The target is a carrier domain-containing protein from Streptomyces: MTTPDPELLAVVRRHLPELTEDTEITEDSPLAELGLDSMRAVDVLFDIEDTFGVSLPDAALRPDTFNSLGGLRAALEQARVSA

The starting antibody Fv, numbered sequentially along each chain (H: heavy, L: light, target residues unprefixed), is: VH: EVQLVQSGAEVKKPGASVKVSCKASGYNIASALHYWVRQAPGQGLEWIGEILPKLGFLNFNEKFKSRATLTVDTSTSTAYLELSSLRSEDTAVYYCARRSRKLYWGQGTLVTVSS VL: DIQMTQSPSSLSASVGDRVTITCKASQNIYSQLAWFQQKPGKAPKGLIRSADTLYSGVPSRFSGSGSGTDFTLTISSLQPEDFATYYCQQRAKVPHTFGQGTKVEIK

Predicted complex (target, then binder):
């Protein structure tokens, strides 16, 4: 099991306020089942861009990007490589 | 350069519908988040909803959900807000905006609903 | 919905004054707050995002601070073009509610 990036995890957690500190979120955790709906996904998108100082490329804006922390991390890596 | 140009002022009767357009230039409208805000005369700002077409994200303020429709026509690079079952309290200036690291607003569209 | 309360509702100030406007959220919004400026008959203009980050082209006399529930917009030396109404907006939770506005007037 891949250890999540703590800074990215913090971004995601602040948009899932119903979760307790005891709820584990891993790279593969299905974020929709944890409460990440389309309203929160938009806010996560812009929080990532602000937090990491990037603009996500069009290719990284796919529905499966928001399925997991792994999807979000891959999108962020794409933004860093494209820069 | 990025520009958002909205359609002209409208006068409507109660019960009618209005469709406000927001023509975008300088970017790919399908990959951008647009949202709509309104402002009644002498009042503050009220968020209506948002759309991100490429991801199929469409979010509304619950107050408007039953009466508002947000669409984007990528072939004309135009976003639309349609508000049905108009009432006098819907009289407002309606703004479109693009959310990005540089925030862009349209010039506003006055919709007047009077008997 | 998250309520956003601005203080004061209005103020009078002179060119060169330091102006402080506050915004309080009814629940934790972390740093997900934006500030806007609006002049009569014009669309709002973005000033600050993420509580403290200036939008491009915004003069450095504008600054923002705060996190959690309490936020501040400061204009370090008021200029003639700064007489306007200022709004905060939370972006943590839909609907992205605005404060009621603070009108900054000359004198």
């Amino acid at each position: 099991m891949t250890t999540p990036d703590p800074e990215l995890l913090a971004v995601v957690r602040r948009h899932l306020p119903e979760l307790t500190e005891d709820t584990e979120i891993t790279e593969d955790s299905p974020l929709a089942e944890l409460g990440l709906d389309s309203m929160r996904a938009v806010d996560v998108l812009f929080d990532i861009e602000d937090t990491f100082g990037v603009s996500l490329p069009d290719a990284a804006l796919r529905p499966d990007t928001f399925n997991s922390l792994g999807g979000l991390r891959a999108a962020l890596e794409q933004a860093r490589v494209s820069a | 350069e990025v520009q958002l140009v909205q359609s002209g002022a409208e006068v409507k009767k109660p019960g009618a519908s209005v469709k406000v357009s927001c023509k975008a230039s300088g970017y790919n409208i399908a990959s951008a988040l647009h949202y709509w805000v309104r402002q009644a005369p002498g009042q503050g700002l009220e968020w209506i909803g948002e759309i991100l077409p490429k991801l199929g994200f469409l979010n509304f303020n619950e107050k408007f959900k039953s009466r508002a429709t947000l669409t984007v026509d990528t072939s004309t690079s135009t976003a639309y807000l349609e508000l049905s079952s108009l009432r006098s309290e819907d009289t407002a200036v309606y703004y479109c905006a693009r959310r990005s690291r540089k925030l862009y607003w349209g010039q506003g569209t006055l919709v007047t609903v009077s008997s | 919905d998250i309520q956003m309360t601005q203080s004061p509702s209005s103020l009078s100030a002179s060119v060169g004054d330091r102006v402080t406007i506050t915004c309080k959220a009814s629940q934790n919004i972390y740093s997900q707050l934006a500030w806007f400026q609006q002049k009569p008959g014009k669309a709002p203009k973005g000033l600050i995002r993420s509580a403290d980050t200036l939008y491009s082209g915004v003069p450095s006399r504008f600054s923002g601070s705060g996190s959690g529930t309490d936020f501040t917009l400061t204009i370090s030396s008021l200029q003639p073009e700064d007489f306007a109404t200022y709004y905060c907006q939370q972006r943590a939770k839909v609907p992205h509610t605005f404060g009621q506005g603070t009108k900054v007037e000359i004198k």

All structures and binding outcomes here are computed predictions, and experiments might show otherwise.

## Candidate 1

The edits are L to I at position H:33 and R to D at position H:99. Both original residues rest against F46, and H:R99 forms a salt bridge with D43. True or false: predicted binding changes very little.

Result: False; it deteriorates, and the starting design stays. The binder shifts, H:I33 meets S38, M39 and V42, and H:D99 only grazes M39. Losing the salt bridge is a likely cause, though neither edit is tested alone.

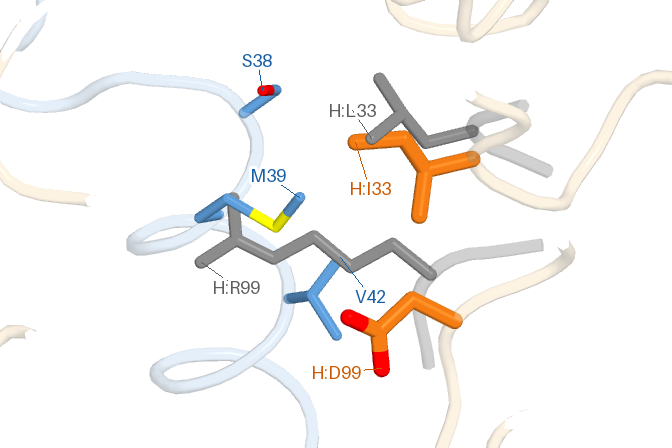
L to I at H:33 and R to D at H:99 near S38, M39 and V42, overlaid in the new pose, with old side chains gray, new ones orange and target residues blue. Throughout, dashed lines are the polar contacts of just the one model drawn; a bond that most other predictions lack is treated as absent in the text.

## Candidate 2

H:S31, in the first heavy-chain loop, hydrogen-bonds to D58. Would S to N at position H:31 make the binder better?

Result: Probably not; it looks unchanged, and serine stays. Asparagine keeps the bond and leans against D58, so either polar side chain seems adequate.

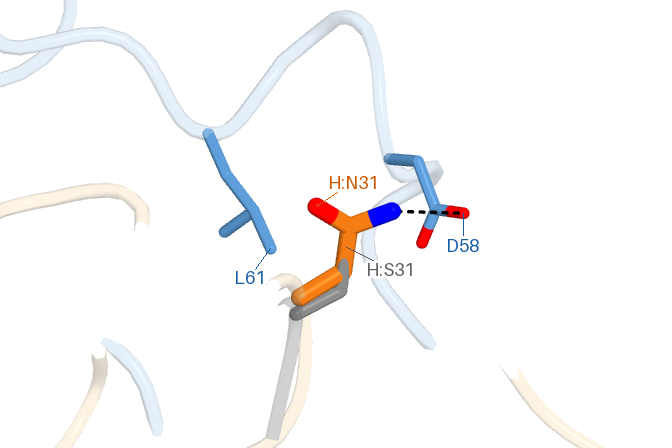
S to N at H:31, with D58 and L61.

## Candidate 3

Assume R to G at position L:91, where arginine just brushes D43. Is binding predicted to drop?

Result: No, it is predicted to stay level, and the edit is set aside. Glycine grazes D37, H:F57 gains contact with D37, and H:K54 loses its bond to the D58 backbone. This arginine apparently contributes little.

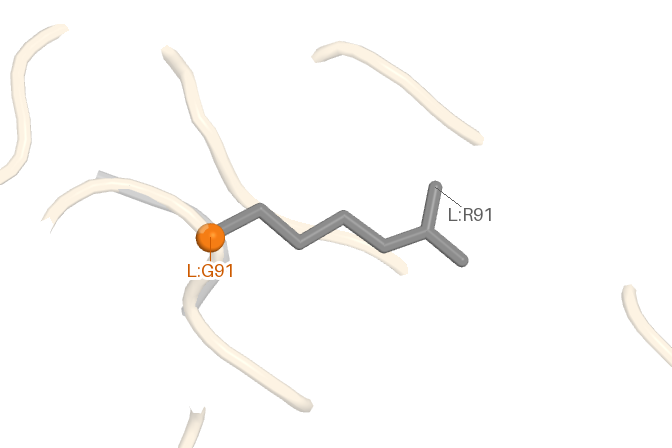
R to G at L:91, overlaid in the new pose.

## Candidate 4

The edits are F to P at position H:57 and Y to S at position L:30. H:F57 nestles against S38, A41, V42 and F66, and L:Y30 against R14. Does this candidate at least match the best design so far?

Result: No, it is predicted to fall far short. No reliable bound arrangement emerges, so the new contacts are unknown. Removing two aromatic rings plausibly costs packing, and proline may distort its loop.

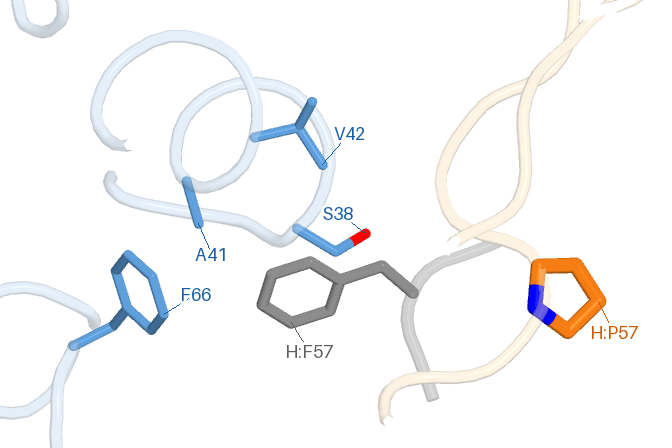
F to P at H:57, placed on the earlier pose beside S38, A41, V42 and F66.

## Candidate 5

L:Q32, in the first light-chain loop, hardly reaches D47. Does Q to Y at position L:32 damage the interface?

Result: No, predicted binding holds, but the edit is not kept. In a shifted pose, tyrosine hydrogen-bonds to H15 and lies against D43. H:F57 trades A41 for M39, and the added contacts bring no clear net gain.

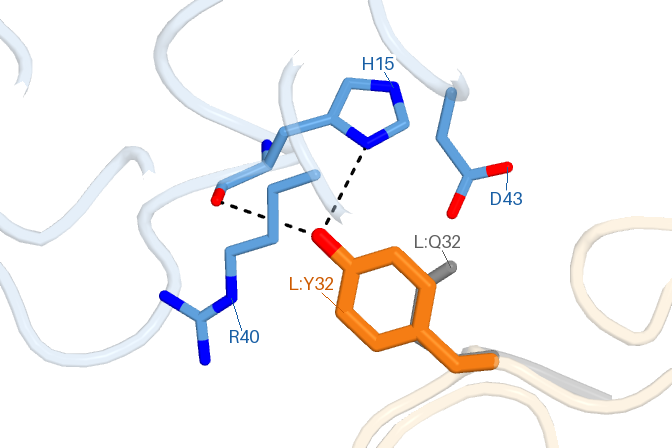
Q to Y at L:32, overlaid in the new pose with H15, R40 and D43.

## Candidate 6

L:A92, in the third light-chain loop, skims H15 and D43. In what direction, if any, would A to N at position L:92 move binding?

Result: Upward, by prediction, and the edit is carried forward. L:N92 gains a backbone hydrogen bond with H15, which may secure a loosely held edge.

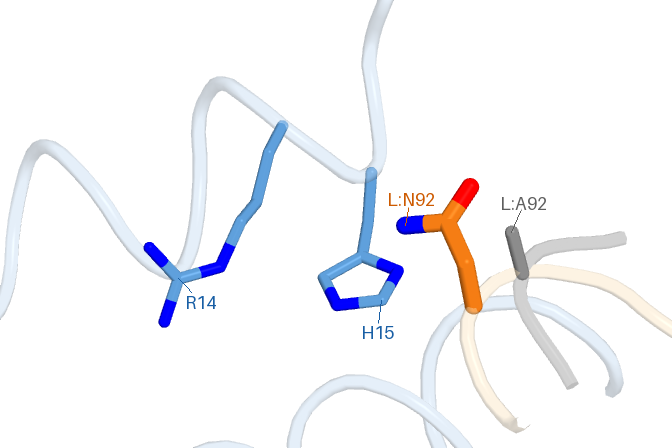
A to N at L:92, with R14 and H15.

## Candidate 7

In the same loop, L:V94 sits against M39. True or false: V to G at position L:94 changes predicted binding very little.

Result: False; it improves, and the edit is kept. The glycine backbone hydrogen-bonds to D43. H:E50 no longer crowds the like-charged D43 and meets V42, although L:Q32 loses a bond to D47. Glycine's flexibility and the eased repulsion may both help.

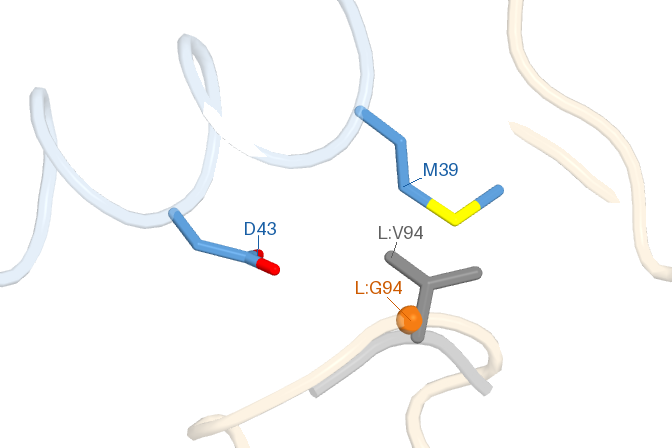
V to G at L:94, with M39 and D43.

## Candidate 8

H:L55 touches L61, R62, P63 and F66, while L:Q32 now rests on D47. Would L to F at position H:55 with Q to R at position L:32 make the binder better?

Result: Probably, yes; the prediction improves and both are kept. The pose shifts, with H:F55 covering the same largely nonpolar patch. L:R32 forms a salt bridge with D43, despite lying against the positive R40, and H:N28 gains a bond to D58. Fuller packing, charge pairing or both could explain the gain.

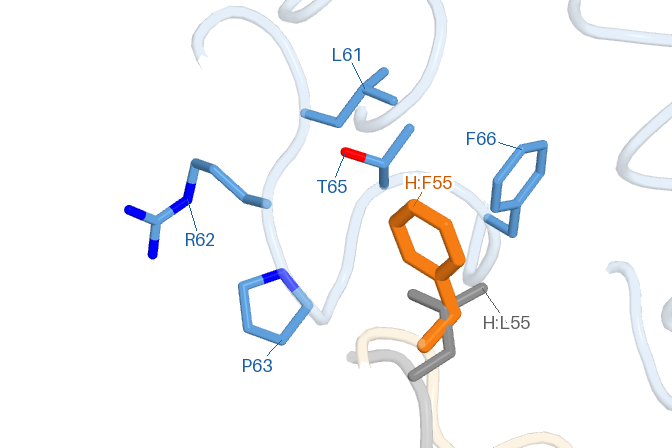
L to F at H:55, overlaid in the new pose with L61, R62, P63, T65 and F66.

## Candidate 9

Assume L to F at position H:52, where leucine makes only glancing contact with V42. Is binding predicted to drop?

Result: Yes, so leucine stays. The ring presses against V42, and H:R99 and L:H96 gain contacts with M39, but H:F57 loses D37. The extra bulk may disturb its neighbours, though the contacts give no clear explanation.

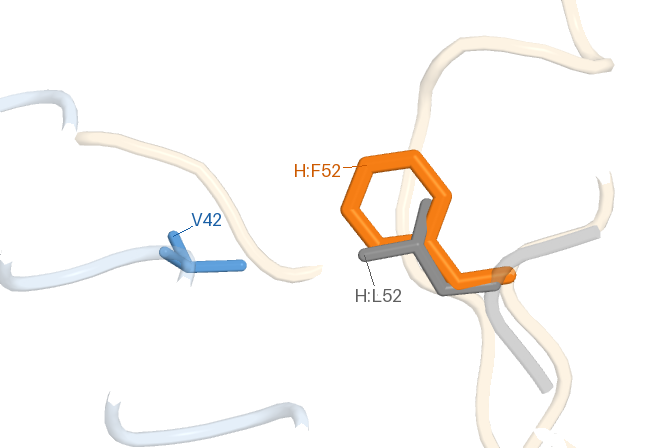
L to F at H:52, with V42.

## Candidate 10

The edits are Y to K at position H:35 and R to H at position H:101. H:Y35 touches M39, while H:R101 lies on F46 and forms salt bridges with E49 and D50. Is this candidate at least as good as the best design so far?

Result: No, it falls far short in the prediction. The binder sits differently, with H:K35 against F46 and H:H101 scarcely reaching S55. The lost salt bridges probably matter, and the lysine may add to the harm.

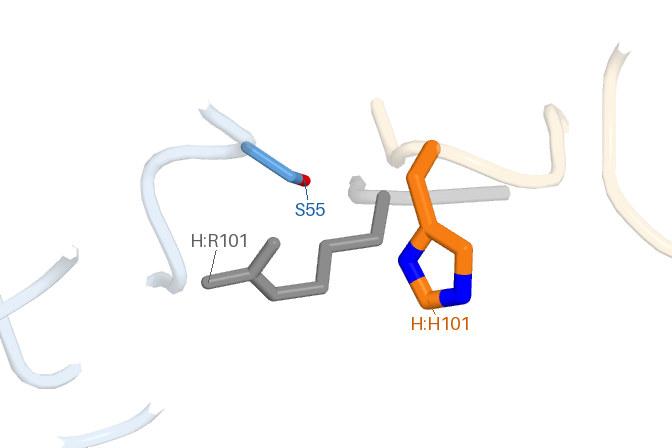
R to H at H:101, overlaid in the new pose with S55.

## Candidate 11

H:L58, in the second heavy-chain loop, has no lasting contact with the target. Does L to T at position H:58 damage the interface?

Result: Yes, predicted binding suffers greatly, and the edit is dropped. Threonine makes no lasting contact either, and L:H96 gains one with M39, so contacts do not explain the loss. Leucine may support the loop carrying H:F55 and H:F57.

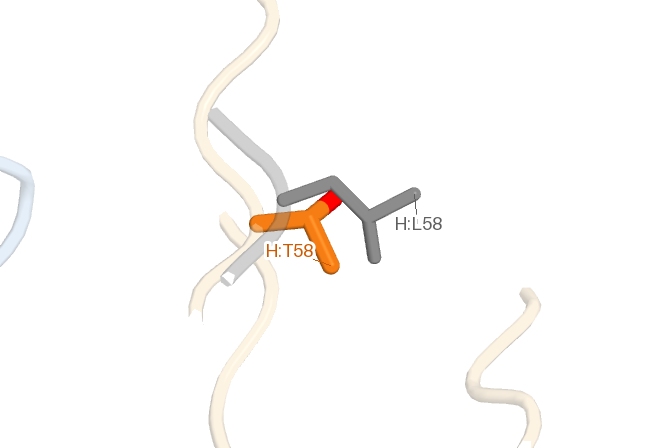
L to T at H:58, with no target residue close enough to show.

## Candidate 12

H:R101, in the third heavy-chain loop, engages F46, E49 and D50. Which way, if any, would R to P at position H:101 move binding?

Result: Downward, by prediction, so arginine stays. The binder takes a different pose in which proline just brushes S55. Lacking charge and reach, proline presumably cannot hold the acidic pair.

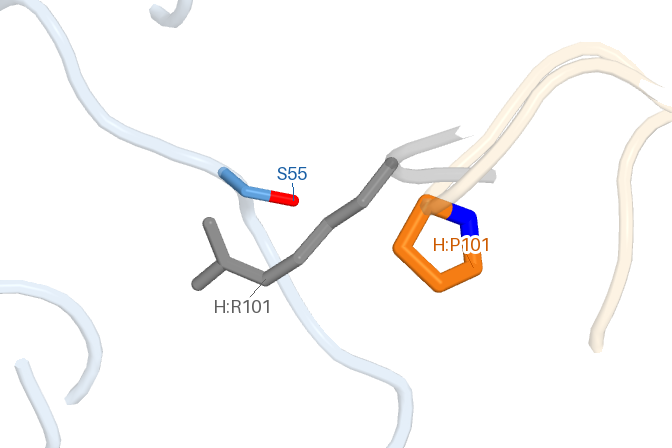
R to P at H:101, overlaid in the new pose with S55.

## Candidate 13

The edits are L to T at position H:58 and L to M at position H:103. Neither leucine touches the target consistently. True or false: predicted binding changes very little.

Result: False; it deteriorates, and neither is kept. The replacements also lack stable contacts. An indirect effect of H:T58 is plausible, given its result alone.

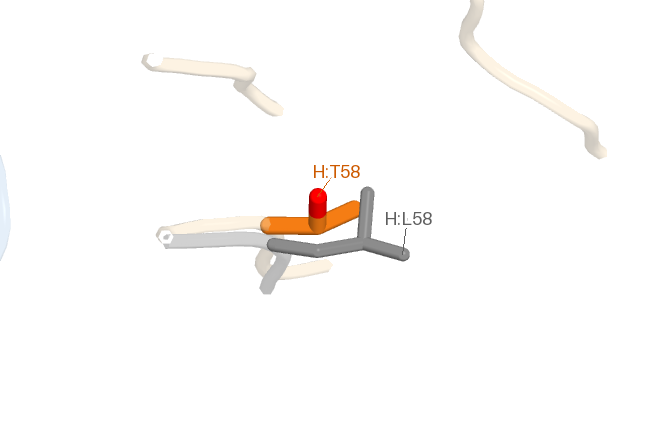
L to T at H:58, one of this candidate's two edits.

## Candidate 14

H:S31 bonds to D58, and H:R101 holds F46, E49 and D50. Would S to D at position H:31 with R to P at position H:101 make the binder better?

Result: Probably not; the prediction is worse, and both are dropped. In a different pose, H:D31 sits against the like-charged D58 and proline grazes S55. Proline alone already hurts, so the aspartate's share is unclear.

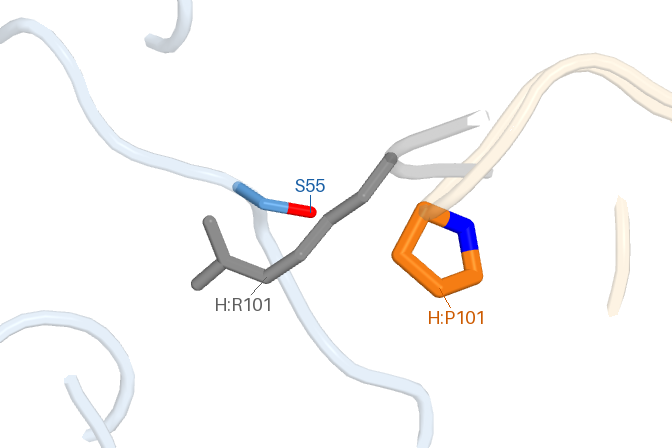
R to P at H:101, overlaid in this candidate's pose with S55.

## Candidate 15

Assume R to T at position H:101, the residue contacting F46, E49 and D50. Is binding predicted to drop?

Result: Yes, and arginine remains. The pose changes, leaving threonine in faint contact with S55. A short, neutral polar group seems no substitute for the salt bridges.

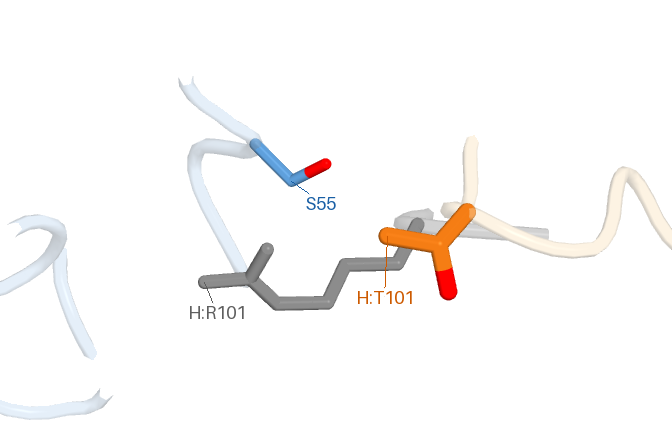
R to T at H:101, overlaid in the new pose with S55.

## Candidate 16

The edits are S to D at position H:31 and L to T at position H:58. The serine bonds to D58, while the leucine has no regular target partner. Does this pair match or beat the best design so far?

Result: No, it is predicted to fall far short. The binder sits differently, with H:D31 against D58 and H:T58 skimming S38. Charge repulsion may contribute, but the threonine edit causes a large loss even alone.

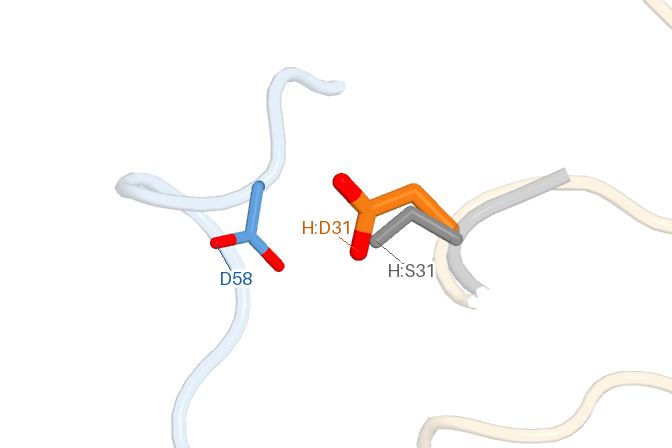
S to D at H:31, overlaid in the new pose with D58.

## Candidate 17

Does R to M at position H:101, where arginine covers F46 and pairs with E49 and D50, damage the interface?

Result: Yes, binding is expected to suffer, and the edit is dropped. Methionine settles on V54 and S55 as the pose shifts. H:N59 gains bonds to S38, but H:N28 and H:S31 lose theirs to D58. Length without positive charge appears insufficient.

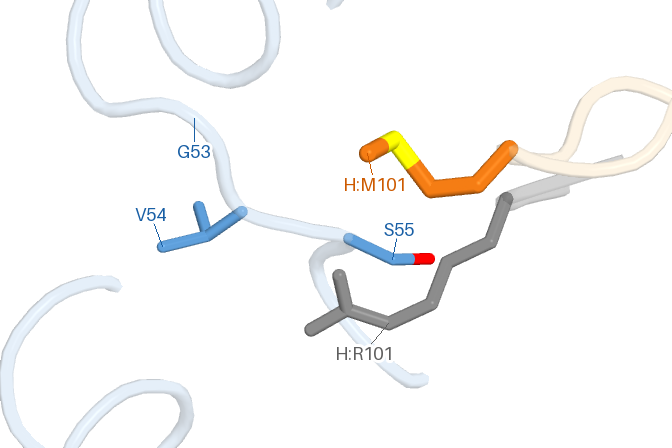
R to M at H:101, overlaid in the new pose with G53, V54 and S55.

## What the target wants

The best design overall is candidate 8, predicted to be far better than the start. It carries A to N at L:92, V to G at L:94, L to F at H:55 and Q to R at L:32.

Its sequence is: VH: EVQLVQSGAEVKKPGASVKVSCKASGYNIASALHYWVRQAPGQGLEWIGEILPKFGFLNFNEKFKSRATLTVDTSTSTAYLELSSLRSEDTAVYYCARRSRKLYWGQGTLVTVSS VL: DIQMTQSPSSLSASVGDRVTITCKASQNIYSRLAWFQQKPGKAPKGLIRSADTLYSGVPSRFSGSGSGTDFTLTISSLQPEDFATYYCQQRNKGPHTFGQGTKVEIK

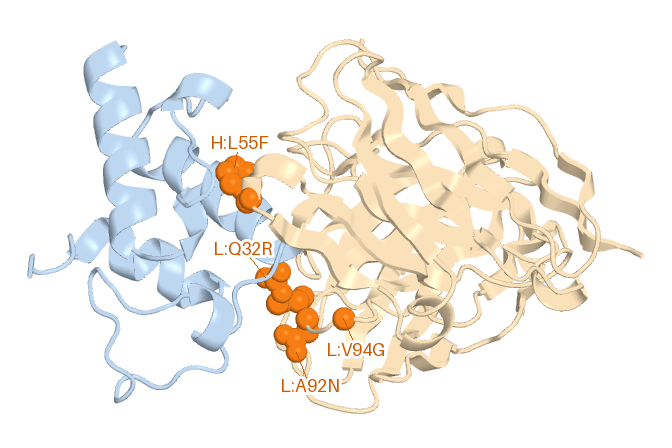
The final complex, with the target pale blue, the binder pale orange and the changed side chains as orange spheres.

The predictions favor long, positive side chains facing the target's acidic helix: H:R99 and L:R32 at D43, and H:R101 at E49 and D50. The evidence is firmest at H:101, where every replacement tried fares worse.

They also favor aromatic packing around F66 from H:F55 and H:F57, though both positions are tested only in paired edits. H:L33 and H:Y35 cover M39, while D58 takes hydrogen bonds from neutral H:N28 and H:S31 and a salt bridge from H:K54. In the light chain, the predictions prefer glycine at L:94 and asparagine at L:92, which bonds to R40 in the final pose.

They argue against acidic residues facing D43 or D58, phenylalanine at H:52, and threonine at H:58, even though that position makes no lasting contact with the target.